User: How can a nanobody grip a site where oily side chains mingle with acidic and polar ones? The target is a PqqD family protein from Lysinibacillus.

Target: MRVKKSKYLLSYKEEDEYLIINIYTNQIYALDKFSSFIWEEFDKTPIVSDISKLIAKRTNEDILIIQKDLDGFLNSLSKGGLIKFV

Starting nanobody: EVQLVESGGGLVQPGGSLRLSCAASGFTFRYNDFSWVRQAPGKGLEWIGRIYSDGSTDYNPSLKSLVTISRDNSKNTLYLQMNSLRAEDTATYYCATLDRVGWGLGRIYWGQGTTVTVSS

Predicted structure:
Amino acid sequence: MRVKKSKYLLSYKEEDEYLIINIYTNQIYALDKFSSFIWEEFDKTPIVSDISKLIAKRTNEDILIIQKDLDGFLNSLSKGGLIKFV
Amino acid sequence: EVQLVESGGGLVQPGGSLRLSCAASGFTFRYNDFSWVRQAPGKGLEWIGRIYSDGSTDYNPSLKSLVTISRDNSKNTLYLQMNSLRAEDTATYYCATLDRVGWGLGRIYWGQGTTVTVSS
């Protein structure tokens, strides 16, 4: 399963944090530093299982915990129209 | 749903004072932090300050002596008091709040703004 960023977005990055505007819905979202890192990784590592492994390696955290948290994060982004699953 | 509506803008002479209001609805006003920002014609956004749910405040150091942010939780209203106004304070003024909607993700609510013009 792969993640693709929606095409109706304007994004701005300041101090390693993204502000993302969904221009289709006119809604504005803010990502913290870690979530912004993950957002950038979608362009390089779009496969969800690979993103989970990357996070686990970076945080030295249990992969099962990472998978649950990432699923929640990805679902929130999808509900906001910021990504889709392909 | 959070709604923010700014009011109180208008024409004011240099040296004057003005109080702006931000009426909020659709939720738990007393638990949210709020910010005032402004945008002068042809310029980017400038942060004015923030008021936390406990009433404490942070200000842009360059504006600190000129502005006071306050809140009235019983009226769900945020205020911006501005003093000693100058032409450079001409701008559209916005209130904003952040609502956490998930892991590392917040949704920003932003008003339509109220315009202040400082001119002789």

Model: Burying oily surface generally helps, but polar groups stripped of water need new partners. All the structures here, and every verdict on binding, are computed rather than measured. Numbering runs sequentially along each chain, with no antibody scheme. Each trial changes the binder and is compared with the baseline, the best design so far.

User: The start has no reliable pose, so its contacts are unknown. How is predicted binding affected by G102E+G106E+R107F, in the CDR3 loop?

Model: Negatively. The variant has no reliable pose either. Added negative charge might suit a site with acidic residues poorly, but no contacts confirm that.

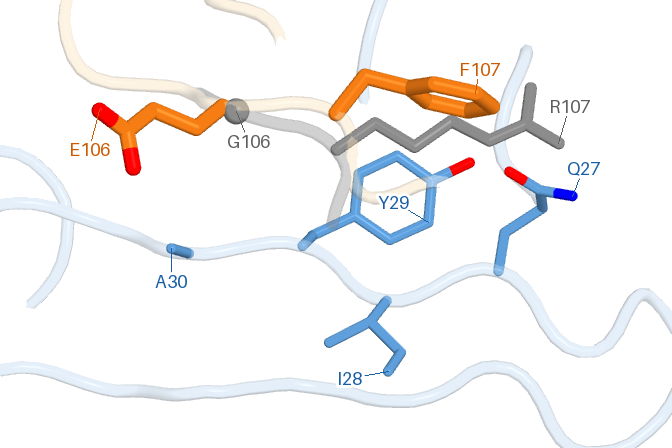
R107F and G106E, with old side chains gray and new ones orange, beside target Q27, Y29 and A30 in blue. Each close-up shows one of several predicted models, with close polar atoms joined by dashes; the text follows the consensus of the predictions, so the two can differ.

User: Is G104S+L105I, in the same loop, expected to sacrifice binding strength?

Model: Yes, predicted strength is sacrificed. The binder's placement stays uncertain, leaving the cause open.

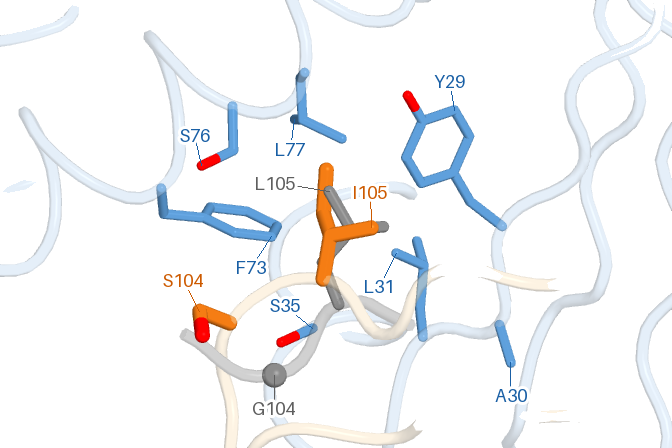
L105I and G104S with target Y29, L31, S35 and F73.

User: Does W103K+L105M+R107W give better predicted affinity than the baseline has?

Model: No, poorer predicted affinity. There are again no dependable contacts to explain it.

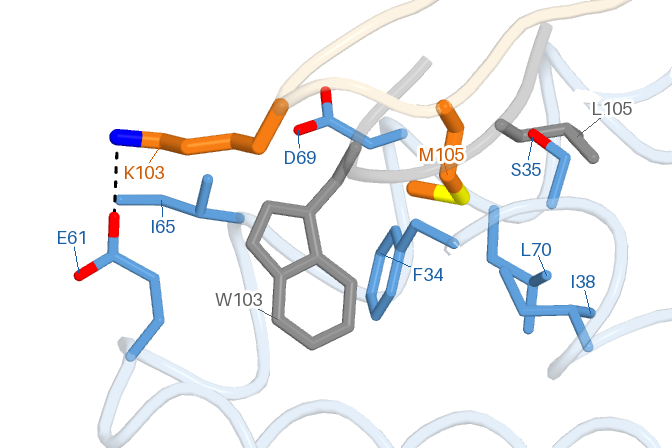
L105M and W103K near target F34, D69 and L70, with the old binder laid onto the new pose.

User: Is the CDR3 variant L98I+L105F+I108L modelled as worse at binding than the baseline?

Model: Yes, worse. All three positions stay hydrophobic, but their fit can't be judged without a trustworthy pose. The start remains the baseline.

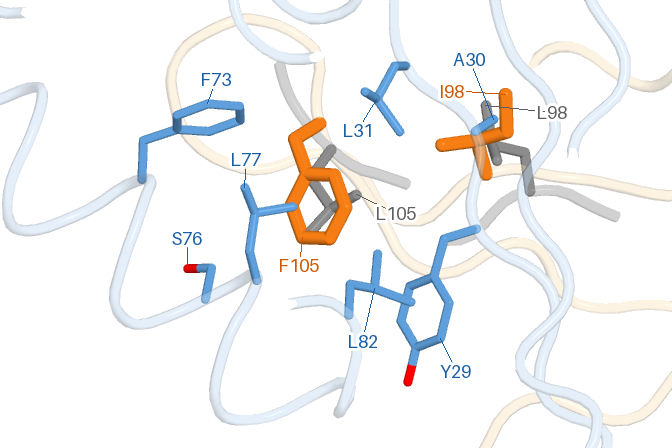
L105F and L98I with target Y29, L31, F73 and L77.

User: If T57A+W103P+L105I went in, altering both CDR2 and CDR3, would the predicted complex be more or less stable?

Model: More stable, and this becomes the baseline. A defined pose appears: binder I105 nestles against target Y29, L31, F73 and L77, binder P103 meets target G72, and binder A57 makes no lasting contact. Isoleucine plausibly suits that oily patch, though L105I also appears in a losing pair with G104S, and no single change can take the credit.

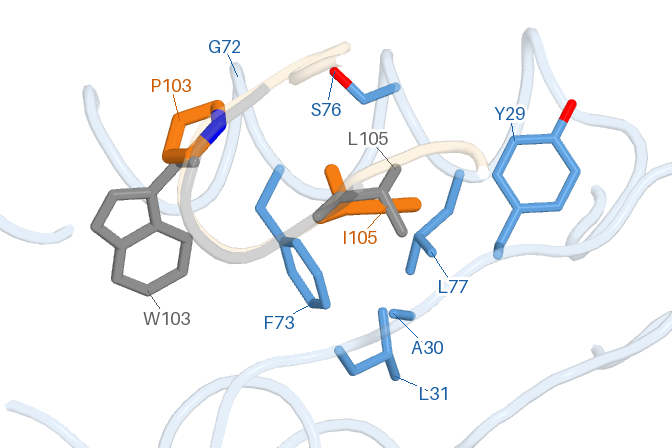
L105I and W103P with target Y29, L31, G72 and F73.

User: How is modelled binding affected by P103W+I105L, replacing the residues on target G72 and that oily patch?

Model: Negatively. The tryptophan reaches target F34, I38, D69 and F73, while the leucine keeps target Y29, L31 and L77 but trades F73 for S76. Leucine's different branching may fit less well, although the pair doesn't isolate it.

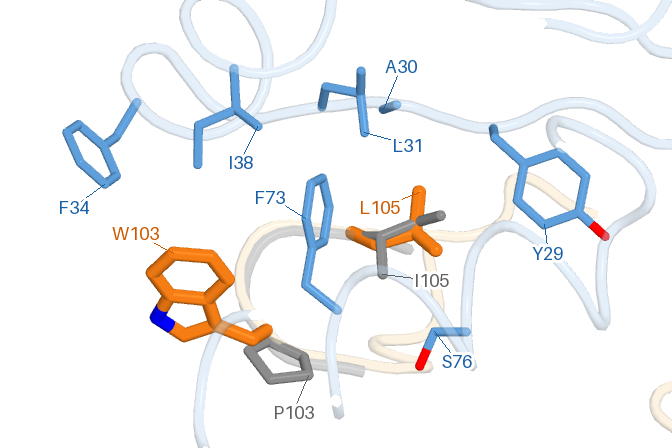
I105L and P103W with target Y29, F34, F73 and S76.

User: Binder G104 hydrogen-bonds through its backbone to target D32 and S35, and binder G106 to target A30. Does A57T+G104H+G106W sacrifice predicted strength?

Model: No, predicted strength improves, and all three changes carry forward. Binder H104 hydrogen-bonds to target D32, keeps the backbone bond to S35, and rests against both and F34. Binder W106 keeps the backbone bond to target A30 and covers A30 and D32. The restored threonine has no steady contact, so the gain probably comes from rings adding surface where glycine offers none.

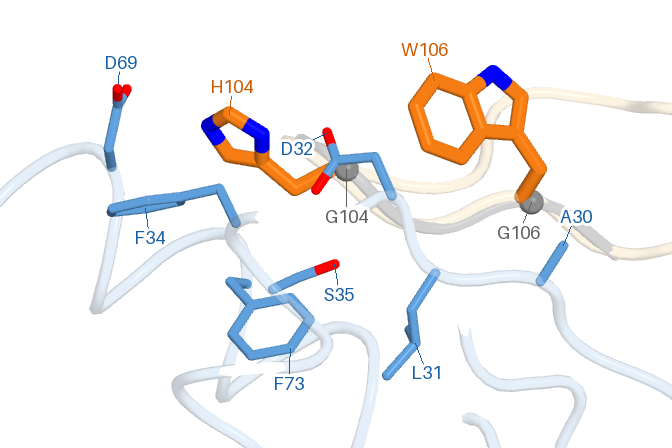
G104H and G106W with target A30, D32, F34 and S35.

User: Binder G102 grazes target S76, binder I105 occupies the oily patch, and binder I108 touches target L19, I28 and A30, with a backbone bond to I28. Does G102P+I105P+I108L give better computed affinity?

Model: No, far poorer computed affinity, with no reliable pose. Proline restricts the backbone and lacks an amide hydrogen, so it may distort the loop that lies along the target's strand.

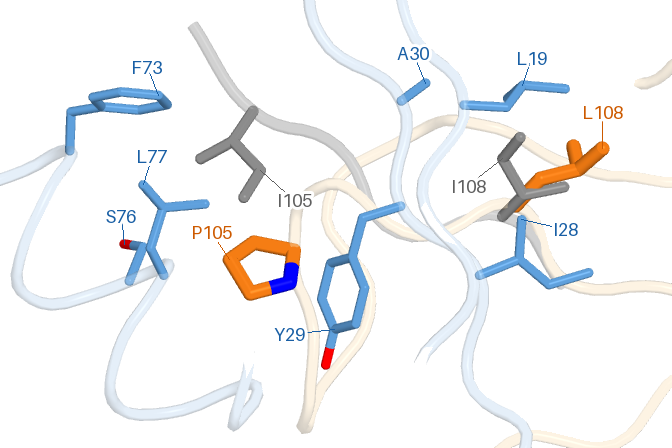
I105P and I108L, overlaid on the earlier design's pose, with target I28, Y29 and F73.

User: N32E+H104G+W106G alters a CDR1 residue with no steady contact and removes both rings around target D32. Is it predicted to bind worse than the baseline?

Model: Yes, worse. The glycines make backbone bonds to target A30, D32 and S35, and binder W110 gains contact with target I28. That apparently fails to replace the rings' packing, though the added charge could also matter.

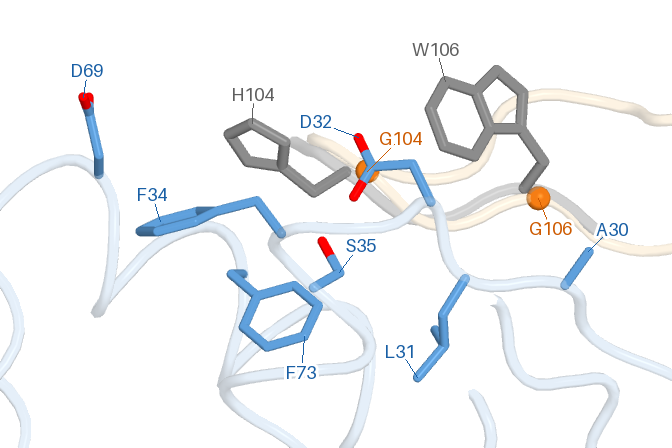
H104G and W106G with target A30, D32, F34 and S35.

User: Binder V101 touches target Y29 and bonds through its backbone to target S76, which binder G102 brushes. Binder R107 lies against target Q27 and Y29. With V101T+G102F+R107M, would the modelled complex be more or less stable?

Model: Much less stable, and its geometry becomes uncertain. Phenylalanine may crowd a turn that suits glycine, or the other changes may disturb packing around target Y29.

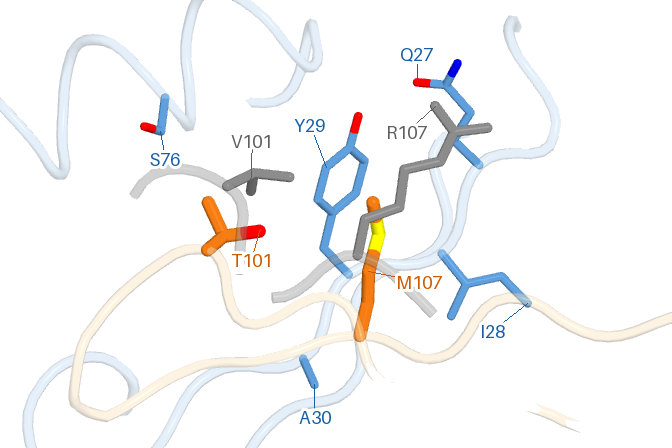
R107M and V101T, placed on the earlier design's pose, with target Q27, Y29 and S76.

User: Binder R30 has no lasting target contact, whereas binder H104 engages target D32, F34 and S35. How is predicted binding affected by R30K+H104S?

Model: Very negatively, with no dependable pose left. Losing histidine is the likelier cause, but glycine there can support a pose, so the missing ring may not explain everything.

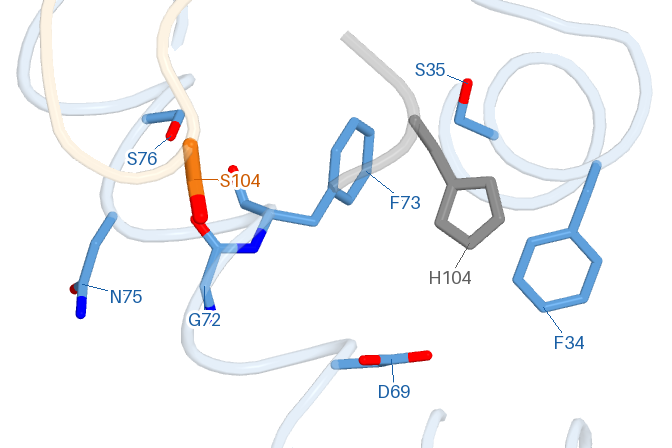
H104S, overlaid on the earlier design's pose, with target F34, S35 and F73.

User: Does R100P+H104G+W106G sacrifice computed strength? The arginine has no steady partner, while the rings cover target A30, D32, F34 and S35.

Model: Yes, a great deal of computed strength is lost, along with any clear placement. The same glycines keep a pose alongside N32E, which suggests that proline adds strain to CDR3.

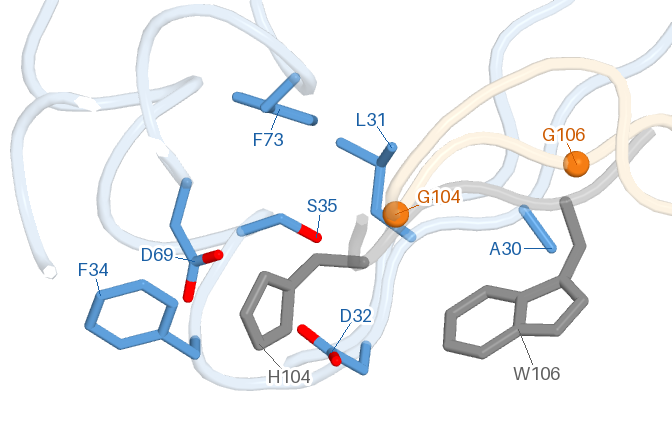
H104G and W106G, placed on the earlier design's pose, with target A30, D32 and F34.

User: Binder D99 makes no persistent target contact, and binder P103 sits on target G72. Does D99L+P103W give better predicted affinity than the baseline has?

Model: Yes, far better predicted affinity, and both changes join the baseline. Binder W103 lies against target F34, D69, L70 and F73. Meanwhile, binder H104 stops packing against target S35, and binder I108 against target A30. The broad indole ring probably covers the helices better than proline does, which would point to leucine as the liability in P103W+I105L. Binder L99 has no steady contact, but could contribute indirectly.

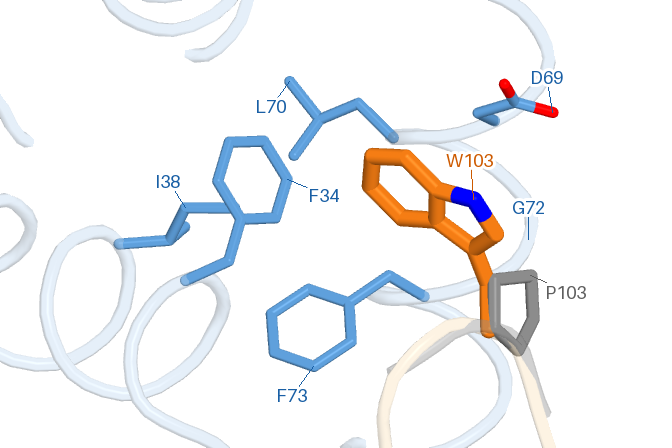
P103W with target F34, D69, L70, G72 and F73.

User: W103L+H104M+R107Y replaces that tryptophan, the histidine bonded to target D32, and the arginine on target Q27 and Y29. Is it expected to bind worse?

Model: Yes, far worse, and no convincing pose emerges. Leucine offers less surface than tryptophan, and methionine can't reproduce histidine's hydrogen bonding. Either might contribute, as might the tyrosine.

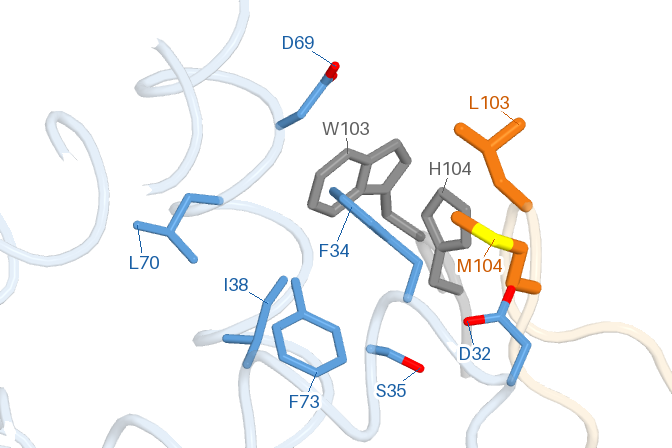
H104M and W103L, overlaid on the earlier design's pose, with target D32, F34 and F73.

User: Binder V101 touches target Y29, binder G102 skims target S76, and binder I108 packs and pairs backbones with target I28. Would V101L+G102Q+I108R make the predicted complex more or less stable?

Model: Much less stable, with no contacts that can be trusted. Arginine may bring charge onto an oily surface, and glutamine may hinder a bend that glycine allows.

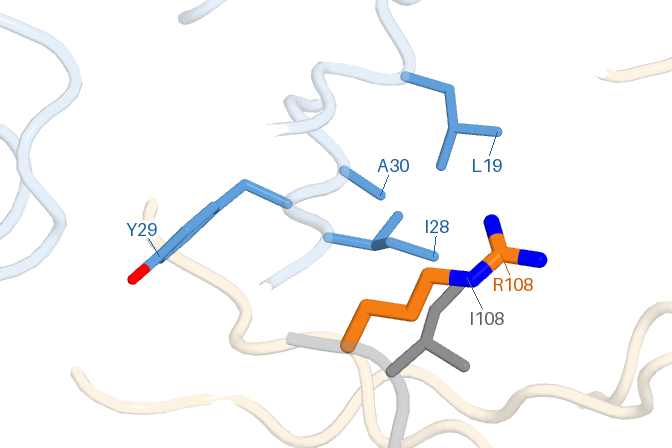
I108R with target L19, I28, Y29 and A30.

User: How is computed binding affected by W103I+H104S+W106G, which removes the rings lying on the target's helices and around its A30 and D32?

Model: Very negatively. The binder has no well-defined position, plausibly because so much packing surface disappears at once.

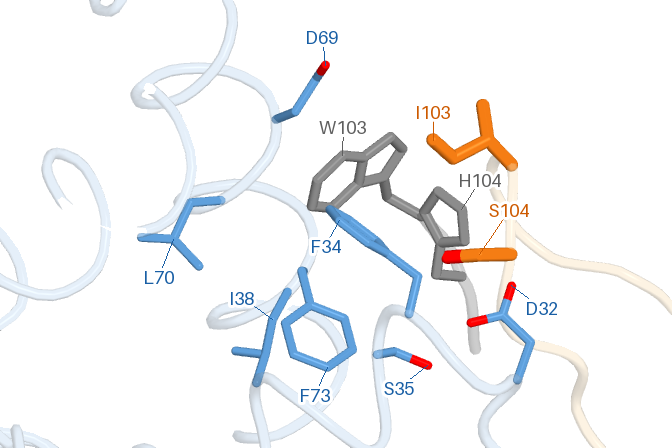
H104S and W103I, placed on the earlier design's pose, with target D32, F34 and L70.

User: Binder W103 and I105 both touch target F73, and binder R107 meets target Q27 and Y29. Does W103S+I105L+R107L sacrifice predicted strength?

Model: Yes, predicted strength falls sharply. Binder S103 touches only target F73, and binder L105 again trades target F73 for S76. Binder L107 keeps the arginine's partners and adds target I28, and binder H104 regains packing with target S35. These gains seem too small to offset the reduced coverage of the helices.

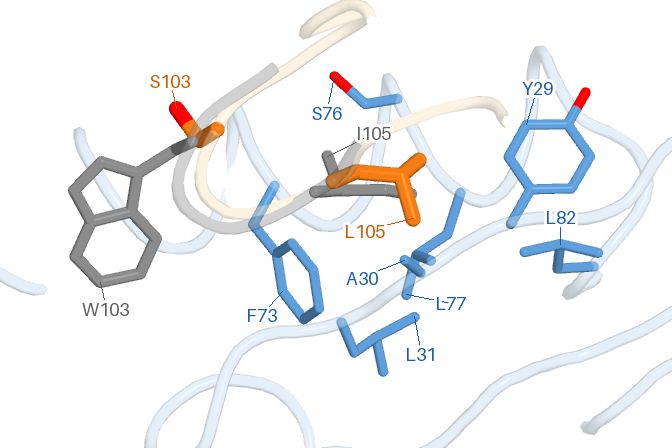
I105L and W103S with target Y29, L31, F73 and S76.

User: Which design comes out best overall?

Model: The one differing from the start by D99L+G104H+L105I+G106W. It is predicted to bind far better than the start, with moderate confidence in its interface.

Its sequence: EVQLVESGGGLVQPGGSLRLSCAASGFTFRYNDFSWVRQAPGKGLEWIGRIYSDGSTDYNPSLKSLVTISRDNSKNTLYLQMNSLRAEDTATYYCATLLRVGWHIWRIYWGQGTTVTVSS

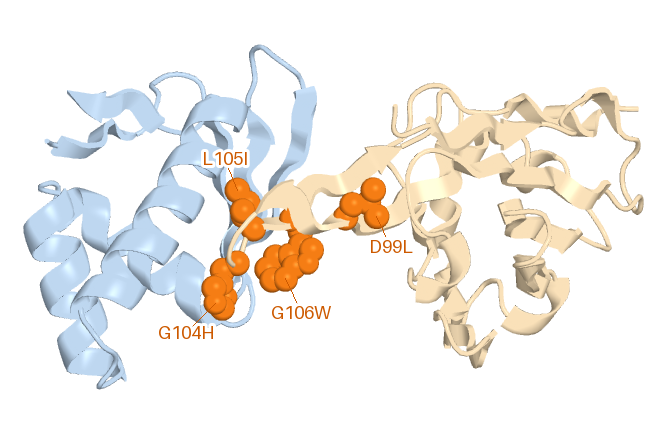
The whole final complex, with the target pale blue, the binder pale orange and side chains that differ from the start as orange spheres.

User: What does this target want from a binder?

Model: The predictions favor a CDR3 that pairs its backbone with the target's strand while covering the neighboring helices. Binder W106 and I108 supply the pairing, to target A30 and I28, and add aromatic and aliphatic packing. Binder V101 and R107 both lean on target Y29.

At binder position 103 they favor a large aromatic against target F34, L70 and F73. At 104 they favor a ring that can hydrogen-bond to target D32, and at 105 isoleucine against target Y29, L31, F73 and L77.

They disfavor shrinking the binder's rings at 103, 104 and 106, replacing its G102, putting proline at 100 or 105, or placing charge at 108. Because the changes all come in groups, each of these preferences remains an inference.